# Fitting a nanobody to a nucleotidyl transferase domain

This site poses a mixed chemical problem: a binder must cover hydrophobic helical side chains while accommodating a strand edge and the charged residues nearby. The target is a polymerase nucleotidyl transferase domain-containing protein from the Bacteroidota/Chlorobiota group, and the binder is a 125-residue nanobody.

Target sequence: MSTKDEILSQLQQVKPVLVSEYGLKRIGLFGSFARNEQNNESDIDIIIEIAEPNFSSFAGTLILLEKVLGKKVDLVRKHSKMRKSLVDRIEKEVIYV

Starting binder: QVQLQESGGGLVQPGGSLRLSCAASGLTSVIRTMGWFRQAPGKEREFVAMIRWRDGSTDYADSVKGRFTISRDNGKNTVYLQMDSLKPEDTAVYYCAAAATINYGDVSEGSYDSWGQGTQVTVSS

Backbone model:
């Protein structure tokens, strides 16, 4: 089972590729893995911000993250009109790399 | 890229029903969220319903809860919006939208990056 620290290390390693290929600005881990509450069935919760949002950039990011992490990823995008309750929940636990 | 095509719009009397369809083509394997929005003349586009692709869970705008049902066809990249008990206030152009990201109750159009061309629904006596 992947640990929080292993996932954070993998995100740090892949971040430059996501920046150059997909315009990534920020990437963070949240959810059960960030809280050390994951089990073998847990998906990895990742929040990102893309400089010029488009379907292909989010799709490419998702594909590469699942390949690198070897687990299903639940990808959330950060944007200015996000519901406040969601933003508050994520910001309480998110770990950016 | 993903292409979206809506169908099923039309003219219906108050209290009637319509079923909208949205067919997705292209890079459909990465779709994680699909939804419906609508825009009445002179108004901003507003959220109607969404479905999360992998677990089938749904969310609805308060104005349509109990009257509209979003669903999907497994094996065909199609989502549906069953609209029952239609009211004149439901008159709008209905747009299908898709994203490669998951929306945890976020109803903002900013969470979607692919949009269809829209289909007109008119509810009139």
């Amino acid at each position: 089972m992947s640990t929080k620290d292993e996932i954070l290390s993998q995100l740090q390693q892949v971040k430059p590729v996501l920046v150059s290929e997909y315009g990534l600005k920020r990437i963070g881990l949240f959810g059960s893995f960030a809280r050390n509450e994951q089990n073998n069935e847990s998906d990895i919760d990742i929040i990102i911000e893309i400089a010029e949002p488009n379907f292909s950039s989010f799709a490419g990011t998702l594909i590469l993250l699942e390949k690198v992490l070897g687990k299903k990823v639940d990808l959330v995008r950060k944007h200015s009109k996000m519901r406040k309750s969601l933003v508050d929940r994520i910001e309480k636990e998110v770990i950016y790399v | 890229q993903v292409q979206l095509q809506e169908s099923g719009g039309g003219l219906v009397q108050p209290g009637g029903s319509l079923r909208l369809s949205c067919a997705a083509s292209g890079l459909t394997s990465v779709i994680r969220t699909m939804g419906w929005f609508r825009q009445a003349p002179g108004k901003e586009r507003e959220f109607v319903a969404m479905i999360r692709w992998r677990d089938g869970s749904t969310d609805y705008a308060d104005s349509v809860k109990g009257r509209f049902t979003i669903s999907r066809d497994n094996g065909k990249n199609t989502v549906y919006l069953q609209m029952d008990s239609l009211k004149p206030e439901d008159t709008a152009v209905y747009y299908c939208a898709a994203a490669a990201t998951i929306n945890y109750g976020d109803v903002s159009e900013g969470s979607y990056d692919s949009w269809g061309q829209g289909t007109q629904v008119t509810v009139s006596s």

The structures and binding effects described here, however plausible, are predictions and not measurements. Numbering is sequential along each chain and follows no antibody scheme. Each variant is compared with the incumbent, the best design so far.

## A100I

Problem: Does A100I give the binder better predicted affinity than the starting design has?

Solution: No, predicted affinity is far poorer. Binder Ala100, in the CDR3 loop, rests against target Phe55, Phe58 and Ala59. With isoleucine, no reliable binding arrangement emerges, suggesting that this hydrophobic patch cannot comfortably fit a larger, branched side chain. Alanine stays.

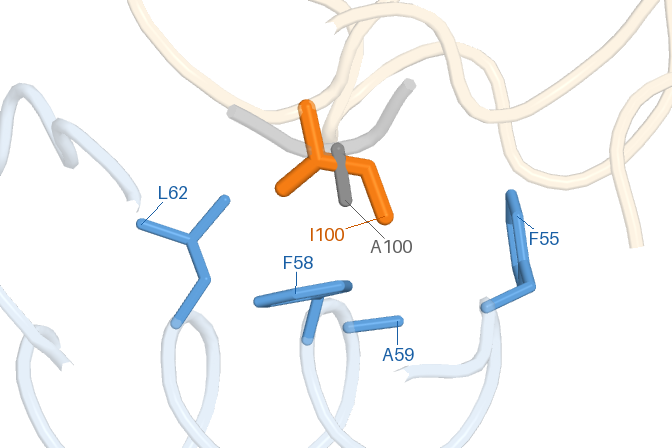
A100I beside target Phe55, Phe58, Ala59 and Leu62, with the old side chain gray, the new one orange and target residues blue. Dashes in these pictures mark polar contacts in a single prediction; the text goes by what most predictions agree on, which may be fewer bonds.

## Y104M

Problem: Does Y104M impair predicted binding to the target?

Solution: No, predicted binding is left intact. In CDR3, methionine keeps the tyrosine's packing against target Phe30, Val76 and Leu86 but loses its hydrogen bond to target Asp45. That bond appears dispensable. Without a gain, the incumbent stays.

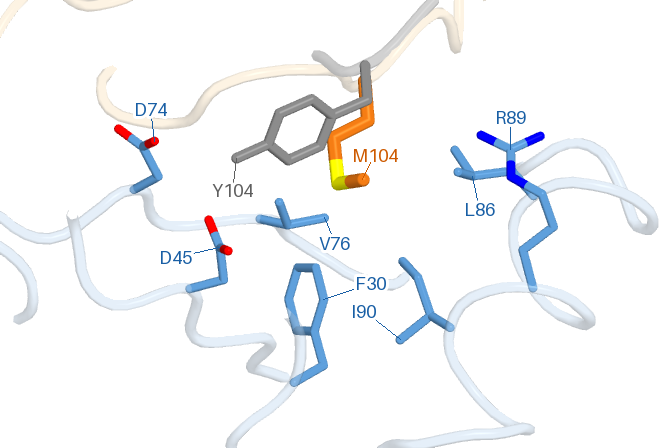
Y104M among target residues including Phe30, Asp45, Val76 and Leu86.

## S111A

Problem: Does the S111A variant retain, exceed or fall short of the incumbent's predicted binding?

Solution: It retains the predicted binding. Binder Ser111 in CDR3 hydrogen-bonds to target His79 and, through its backbone, to target Arg77. Alanine only grazes both, so these bonds seem to add little net benefit. The substitution is not kept.

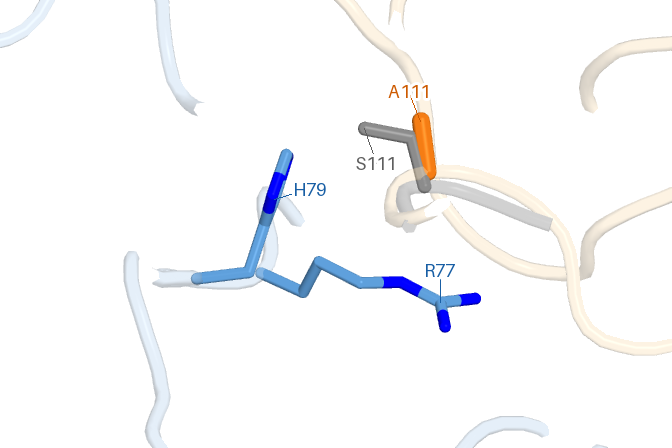
S111A beside target Arg77 and His79.

## T101L

Problem: Could you say whether the binder is expected to attach better after T101L?

Solution: No, it is expected to attach less well. In CDR3, leucine preserves packing against target Phe58 and Leu75 but loses the threonine's hydrogen bond to target Arg77. Binder Ala100 and Tyr104 also lose contacts, though binder Arg32 gains some. A small polar residue probably fits better, and threonine stays.

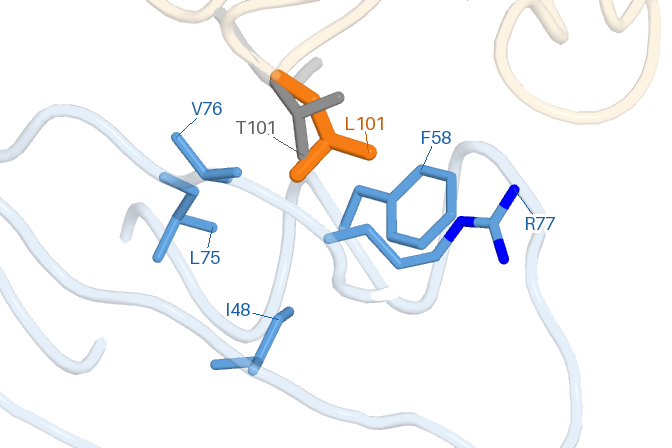
T101L among target Ile48, Phe58, Leu75, Val76 and Arg77.

## Y112I

Problem: Would Y112I strengthen the binder's modelled grip?

Solution: No, it greatly weakens the modelled grip. Binder Tyr112 hardly reaches target Arg77, yet the isoleucine variant has no dependable placement on the target. Direct contacts do not explain this; the ring may support the shape of CDR3. Tyrosine stays.

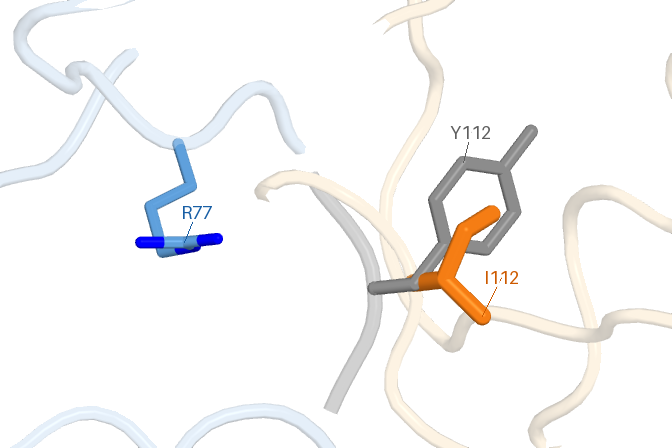
Y112I near target Arg77.

## S108Y

Problem: Does S108Y give better predicted affinity than the incumbent has?

Solution: Yes, predicted affinity is better. Binder Ser108 in CDR3 only brushes target His79 and Lys81, whereas tyrosine lies against both. Its broad ring plausibly suits the histidine ring and the lysine's hydrocarbon stem, outweighing contacts lost by binder Tyr104 and Gly105. This variant becomes the incumbent.

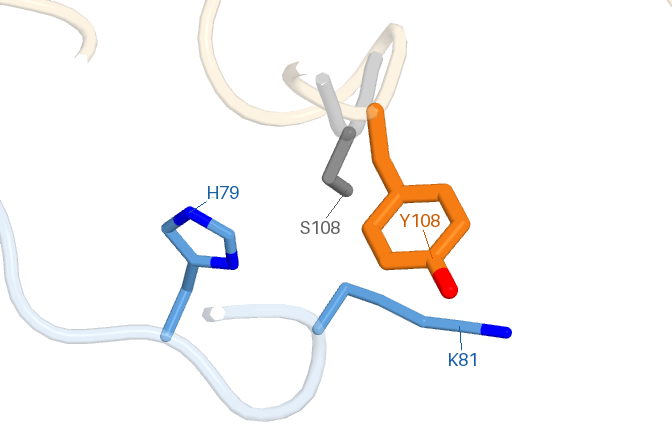
S108Y beside target His79 and Lys81.

## I31Y

Problem: Does I31Y impair computed binding?

Solution: Yes, computed binding is severely impaired. Binder Ile31 in CDR1 makes only glancing contact with target Phe55, and tyrosine leaves the complex without a trustworthy arrangement. The contacts offer no explanation, though the larger ring might disturb the loop's own packing. Isoleucine stays.

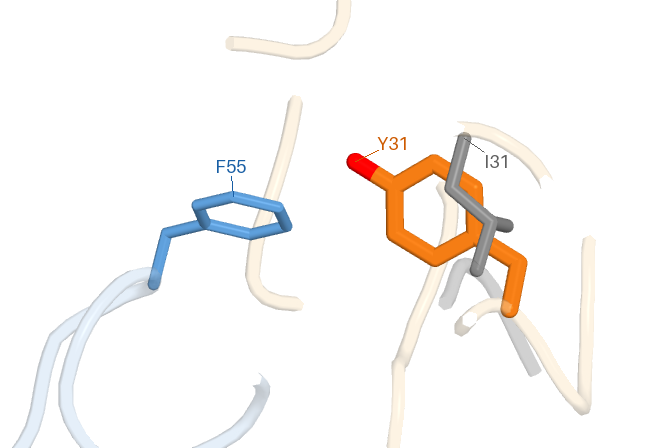
I31Y near target Phe55.

## A100P

Problem: Does the A100P variant retain, exceed or fall short of the incumbent's predicted binding?

Solution: It is predicted to exceed it. Proline meets the same target residues as alanine, Phe55, Phe58 and Ala59, while binder Asp113 loses contact with target Phe58. The compact ring may fit where isoleucine does not, and may also brace CDR3. A100P joins S108Y in the incumbent.

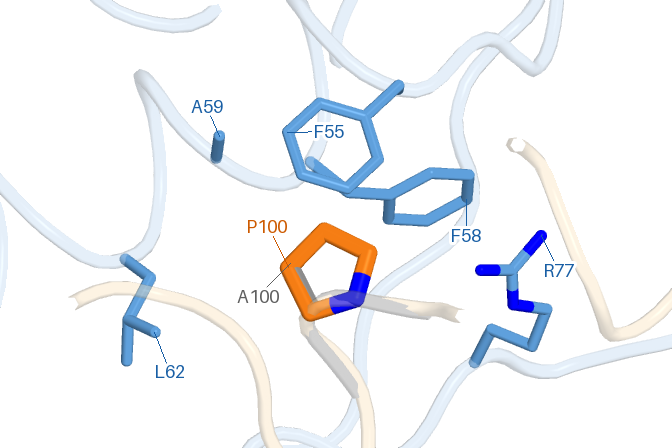
A100P among target Phe55, Phe58, Ala59, Leu62 and Arg77.

## I102R

Problem: Could you say whether the binder is expected to attach better after I102R?

Solution: No, it is expected to attach about as before. Either CDR3 residue lies against target Asp74 and forms a backbone-to-backbone hydrogen bond with target Leu75. Arginine's long stem may stand in for isoleucine along this strand, and no salt bridge appears. The incumbent stays.

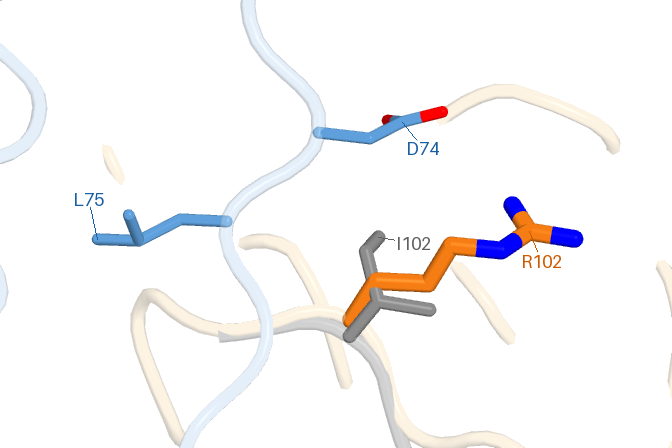
I102R beside target Asp74 and Leu75.

## Y108N

Problem: Would Y108N strengthen the binder's modelled grip?

Solution: No, it weakens the modelled grip. Asparagine still meets target Lys81 but no longer covers His79, and binder Gly110 loses its backbone hydrogen bond to target Arg77. Like serine, it seems too small to span this target loop. Tyrosine stays.

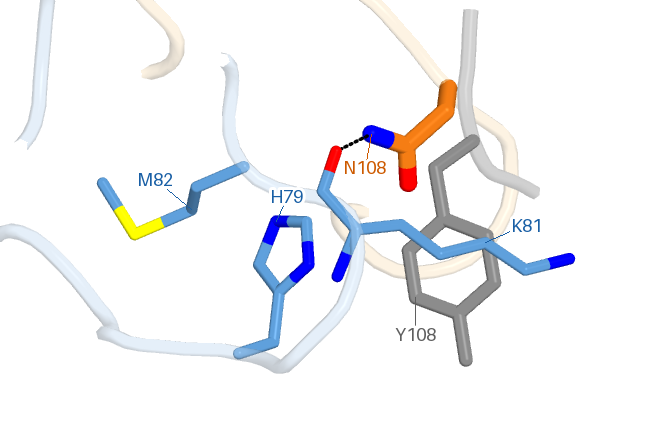
Y108N beside target His79, Lys81 and Met82.

## D106V

Problem: Does D106V give better predicted affinity than the incumbent has?

Solution: No, predicted affinity is far poorer. Binder Asp106 in CDR3 hydrogen-bonds to target His79, which valine merely skims. The bond from binder Gly110 to target Arg77 also disappears, suggesting that the carboxylate positions this stretch of loop. Aspartate stays.

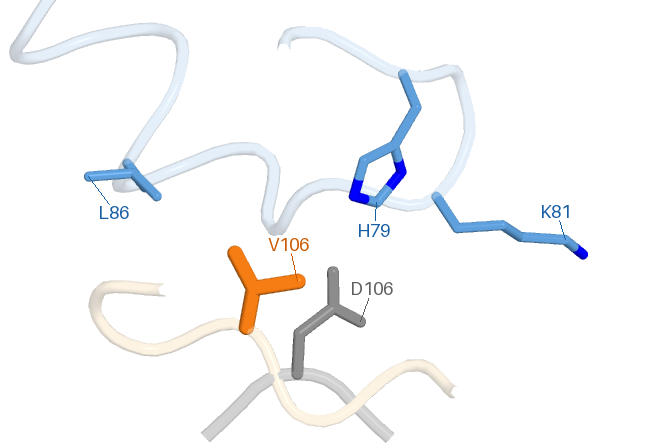
D106V near target His79, Lys81 and Leu86.

## P100I

Problem: Does P100I impair predicted binding?

Solution: Yes, predicted binding is greatly impaired. Isoleucine keeps proline's partners and adds target Leu62. However, binder Val30 trades target Phe55 and Ala59 for Leu62, and binder Gln1 loses its hydrogen bond to target Ser56. The extra bulk probably displaces its neighbours, so added contacts need not mean better fit. Proline stays.

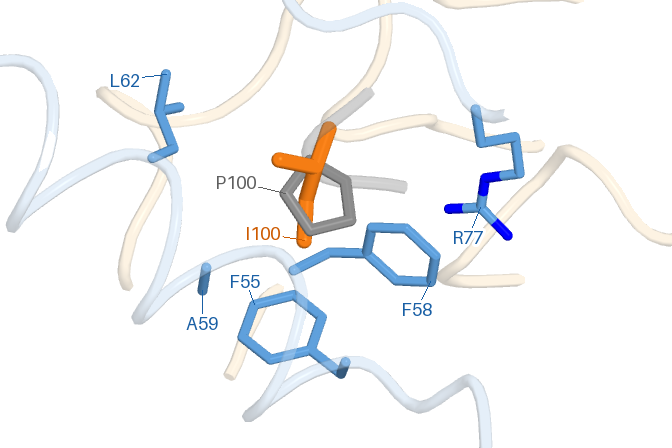
P100I among target Phe55, Phe58, Ala59, Leu62 and Arg77.

## V107P

Problem: Does the V107P variant retain, exceed or fall short of the incumbent's predicted binding?

Solution: It is predicted to exceed it. Neither residue makes lasting contact with the target. Elsewhere, binder Ile102 gains packing against target Val76, while binder Gln1 loses its bond to target Ser56. The benefit is probably indirect, with proline restricting CDR3 to a suitable shape. V107P enters the incumbent.

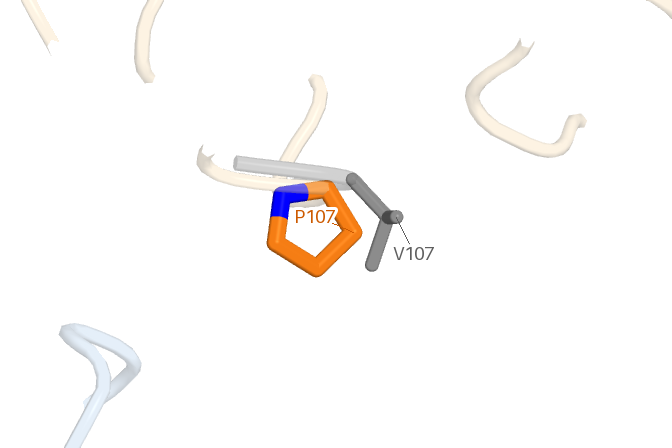
V107P, with no target residue near enough to be drawn.

## D113E

Problem: Could you say whether the binder is expected to attach better after D113E?

Solution: No, it is expected to attach far less well. Binder Asp113 in CDR3 rests against target Asn54 and Phe55 and forms a salt bridge with Arg77. Glutamate keeps these and adds target Phe58, but binder Thr101 and Ser111 lose their hydrogen bonds to target Arg77. The extra methylene may distort that network. Aspartate stays.

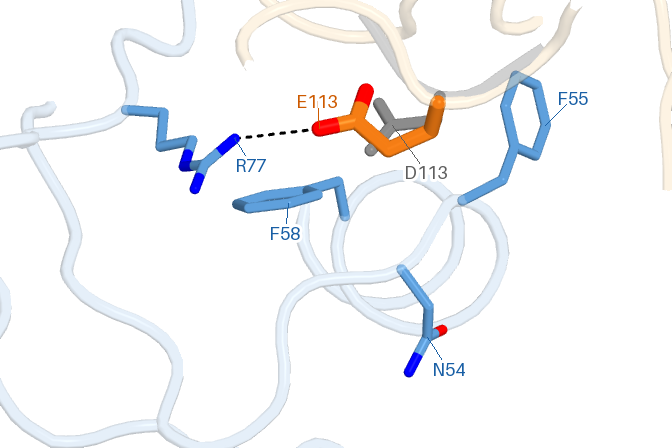
D113E among target Asn54, Phe55, Phe58 and Arg77.

## L27V

Problem: Would L27V strengthen the binder's modelled grip?

Solution: No, modelled binding stays roughly where it is. Binder Leu27 in CDR1 scarcely meets target Phe55, and the shorter valine has no consistent partner, so the position seems peripheral. Binder Tyr104 loses a backbone hydrogen bond to target Arg83 without evident cost. The incumbent stays.

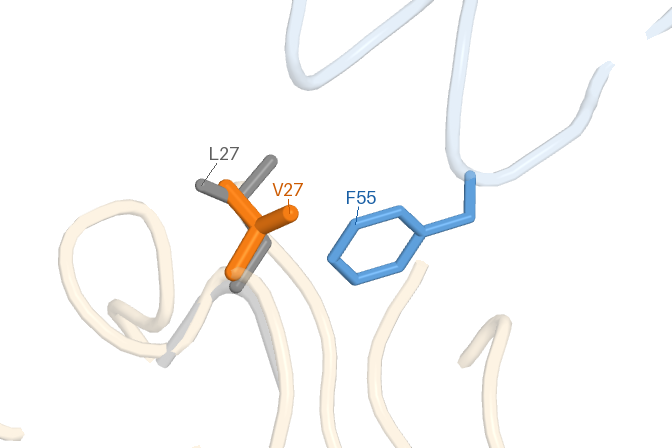
L27V near target Phe55.

## D113I

Problem: Does D113I give better predicted affinity than the incumbent has?

Solution: No, predicted affinity is far poorer. Isoleucine contacts target Asn54, Phe55 and Phe58 but cannot form the salt bridge to target Arg77, and binder Thr101 also loses its hold on that arginine. Together with D113E, this suggests that both charge and length matter. Aspartate stays.

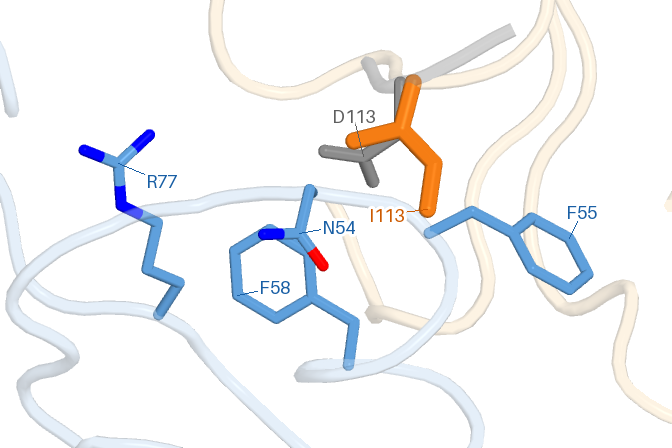
D113I among target Asn54, Phe55, Phe58 and Arg77.

## I102N

Problem: Does I102N impair computed binding?

Solution: Yes, computed binding is impaired. Asparagine keeps the backbone pairing with target Leu75 and adds a hydrogen bond to Asp74, but gives up packing against target Val76. Binder Gly110 also loses its bond to target Arg77. Isoleucine and arginine both offer more hydrocarbon surface, which this position may prefer. Isoleucine stays.

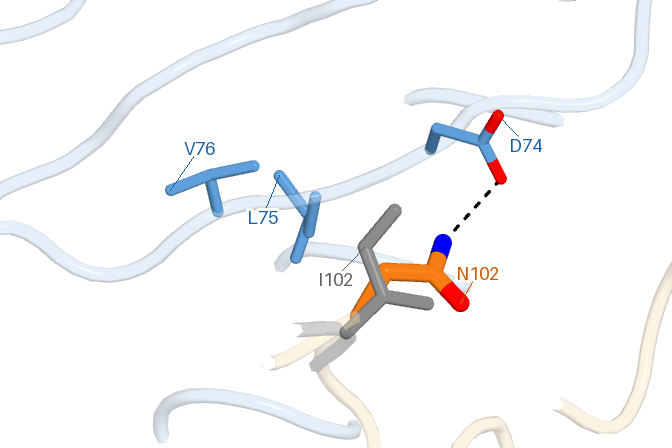
I102N beside target Asp74, Leu75 and Val76.

## G110R

Problem: Does the G110R variant retain, exceed or fall short of the incumbent's predicted binding?

Solution: It is predicted to fall short. The backbone hydrogen bond to target Arg77 survives, but arginine adds no contact, and binder Ile102 loses its packing against target Val76. The cause is unclear; CDR3 may need glycine's backbone freedom here. Glycine stays.

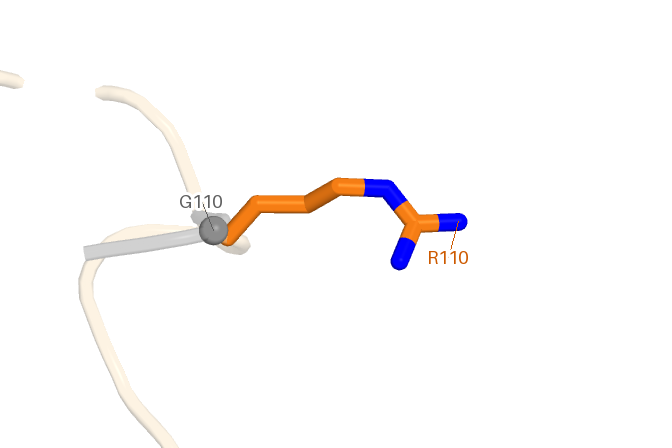
G110R, with no target residue close enough to be drawn.

## S111F

Problem: Could you say whether the binder is expected to attach better after S111F?

Solution: No, it is expected to attach less well. Phenylalanine keeps the backbone bond and presses against target Arg77, His79 and Met82, but target His79 loses its hydrogen bonds to binder residues 111 and 106. Since alanine is tolerated, bulk that disturbs binder Asp106 is a likelier cause than the missing hydroxyl. Serine stays.

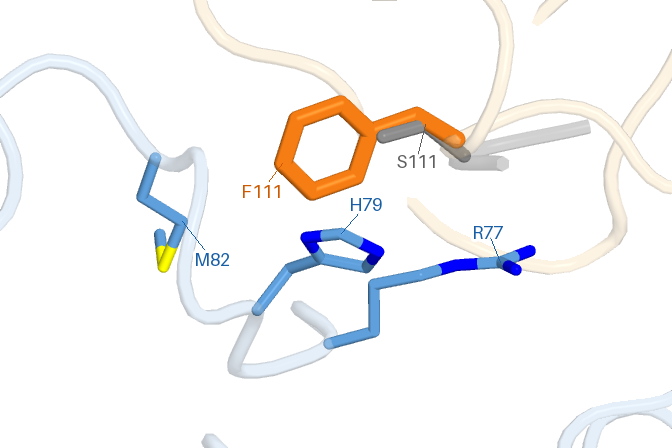
S111F beside target Arg77, His79 and Met82.

## The resulting design: A100P+V107P+S108Y

The best design overall is A100P+V107P+S108Y. It is predicted to bind far better than the starting nanobody, and its interface is modelled with confidence.

Final sequence: QVQLQESGGGLVQPGGSLRLSCAASGLTSVIRTMGWFRQAPGKEREFVAMIRWRDGSTDYADSVKGRFTISRDNGKNTVYLQMDSLKPEDTAVYYCAAAPTINYGDPYEGSYDSWGQGTQVTVSS

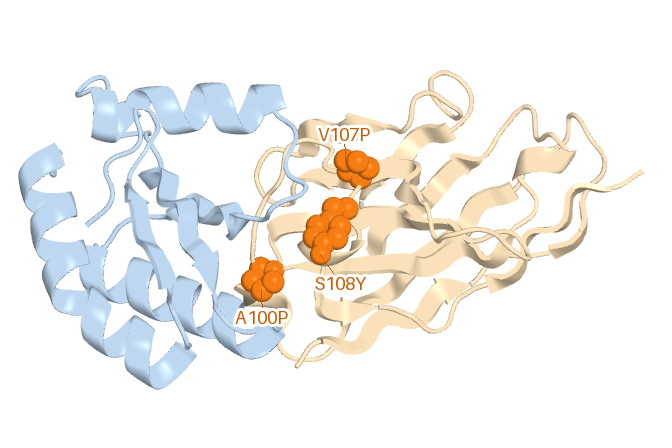
The whole final complex, with the target pale blue, the binder pale orange and the A100P+V107P+S108Y side chains as orange spheres.

## What this target wants from a binder

Against the target's helical patch around Phe55, Phe58 and Ala59, the predictions favor a compact nonpolar residue at binder position 100, with proline the best of those tried. Binder Val2 and Val30 share this patch, and binder Arg32 and Arg54 form salt bridges nearby, although no variant tests these four.

Along the target strand, they favor hydrocarbon surface at binder position 102 alongside its backbone pairing, with binder Thr101 and the short, acidic Asp113 holding target Arg77. At the target loop bearing His79 and Lys81, they favor a hydrogen-bonding aspartate at binder position 106 and an aromatic ring at 108, with proline between them, probably for shape.

The predictions argue against bulk at binder positions 100 and 111, nonpolar replacements at 101, 106 and 113, a longer acid at 113, and asparagine at 102 or 108. They also favor keeping binder Ile31, Gly110 and Tyr112, which offer the target little or no side-chain contact but may shape the loops that do.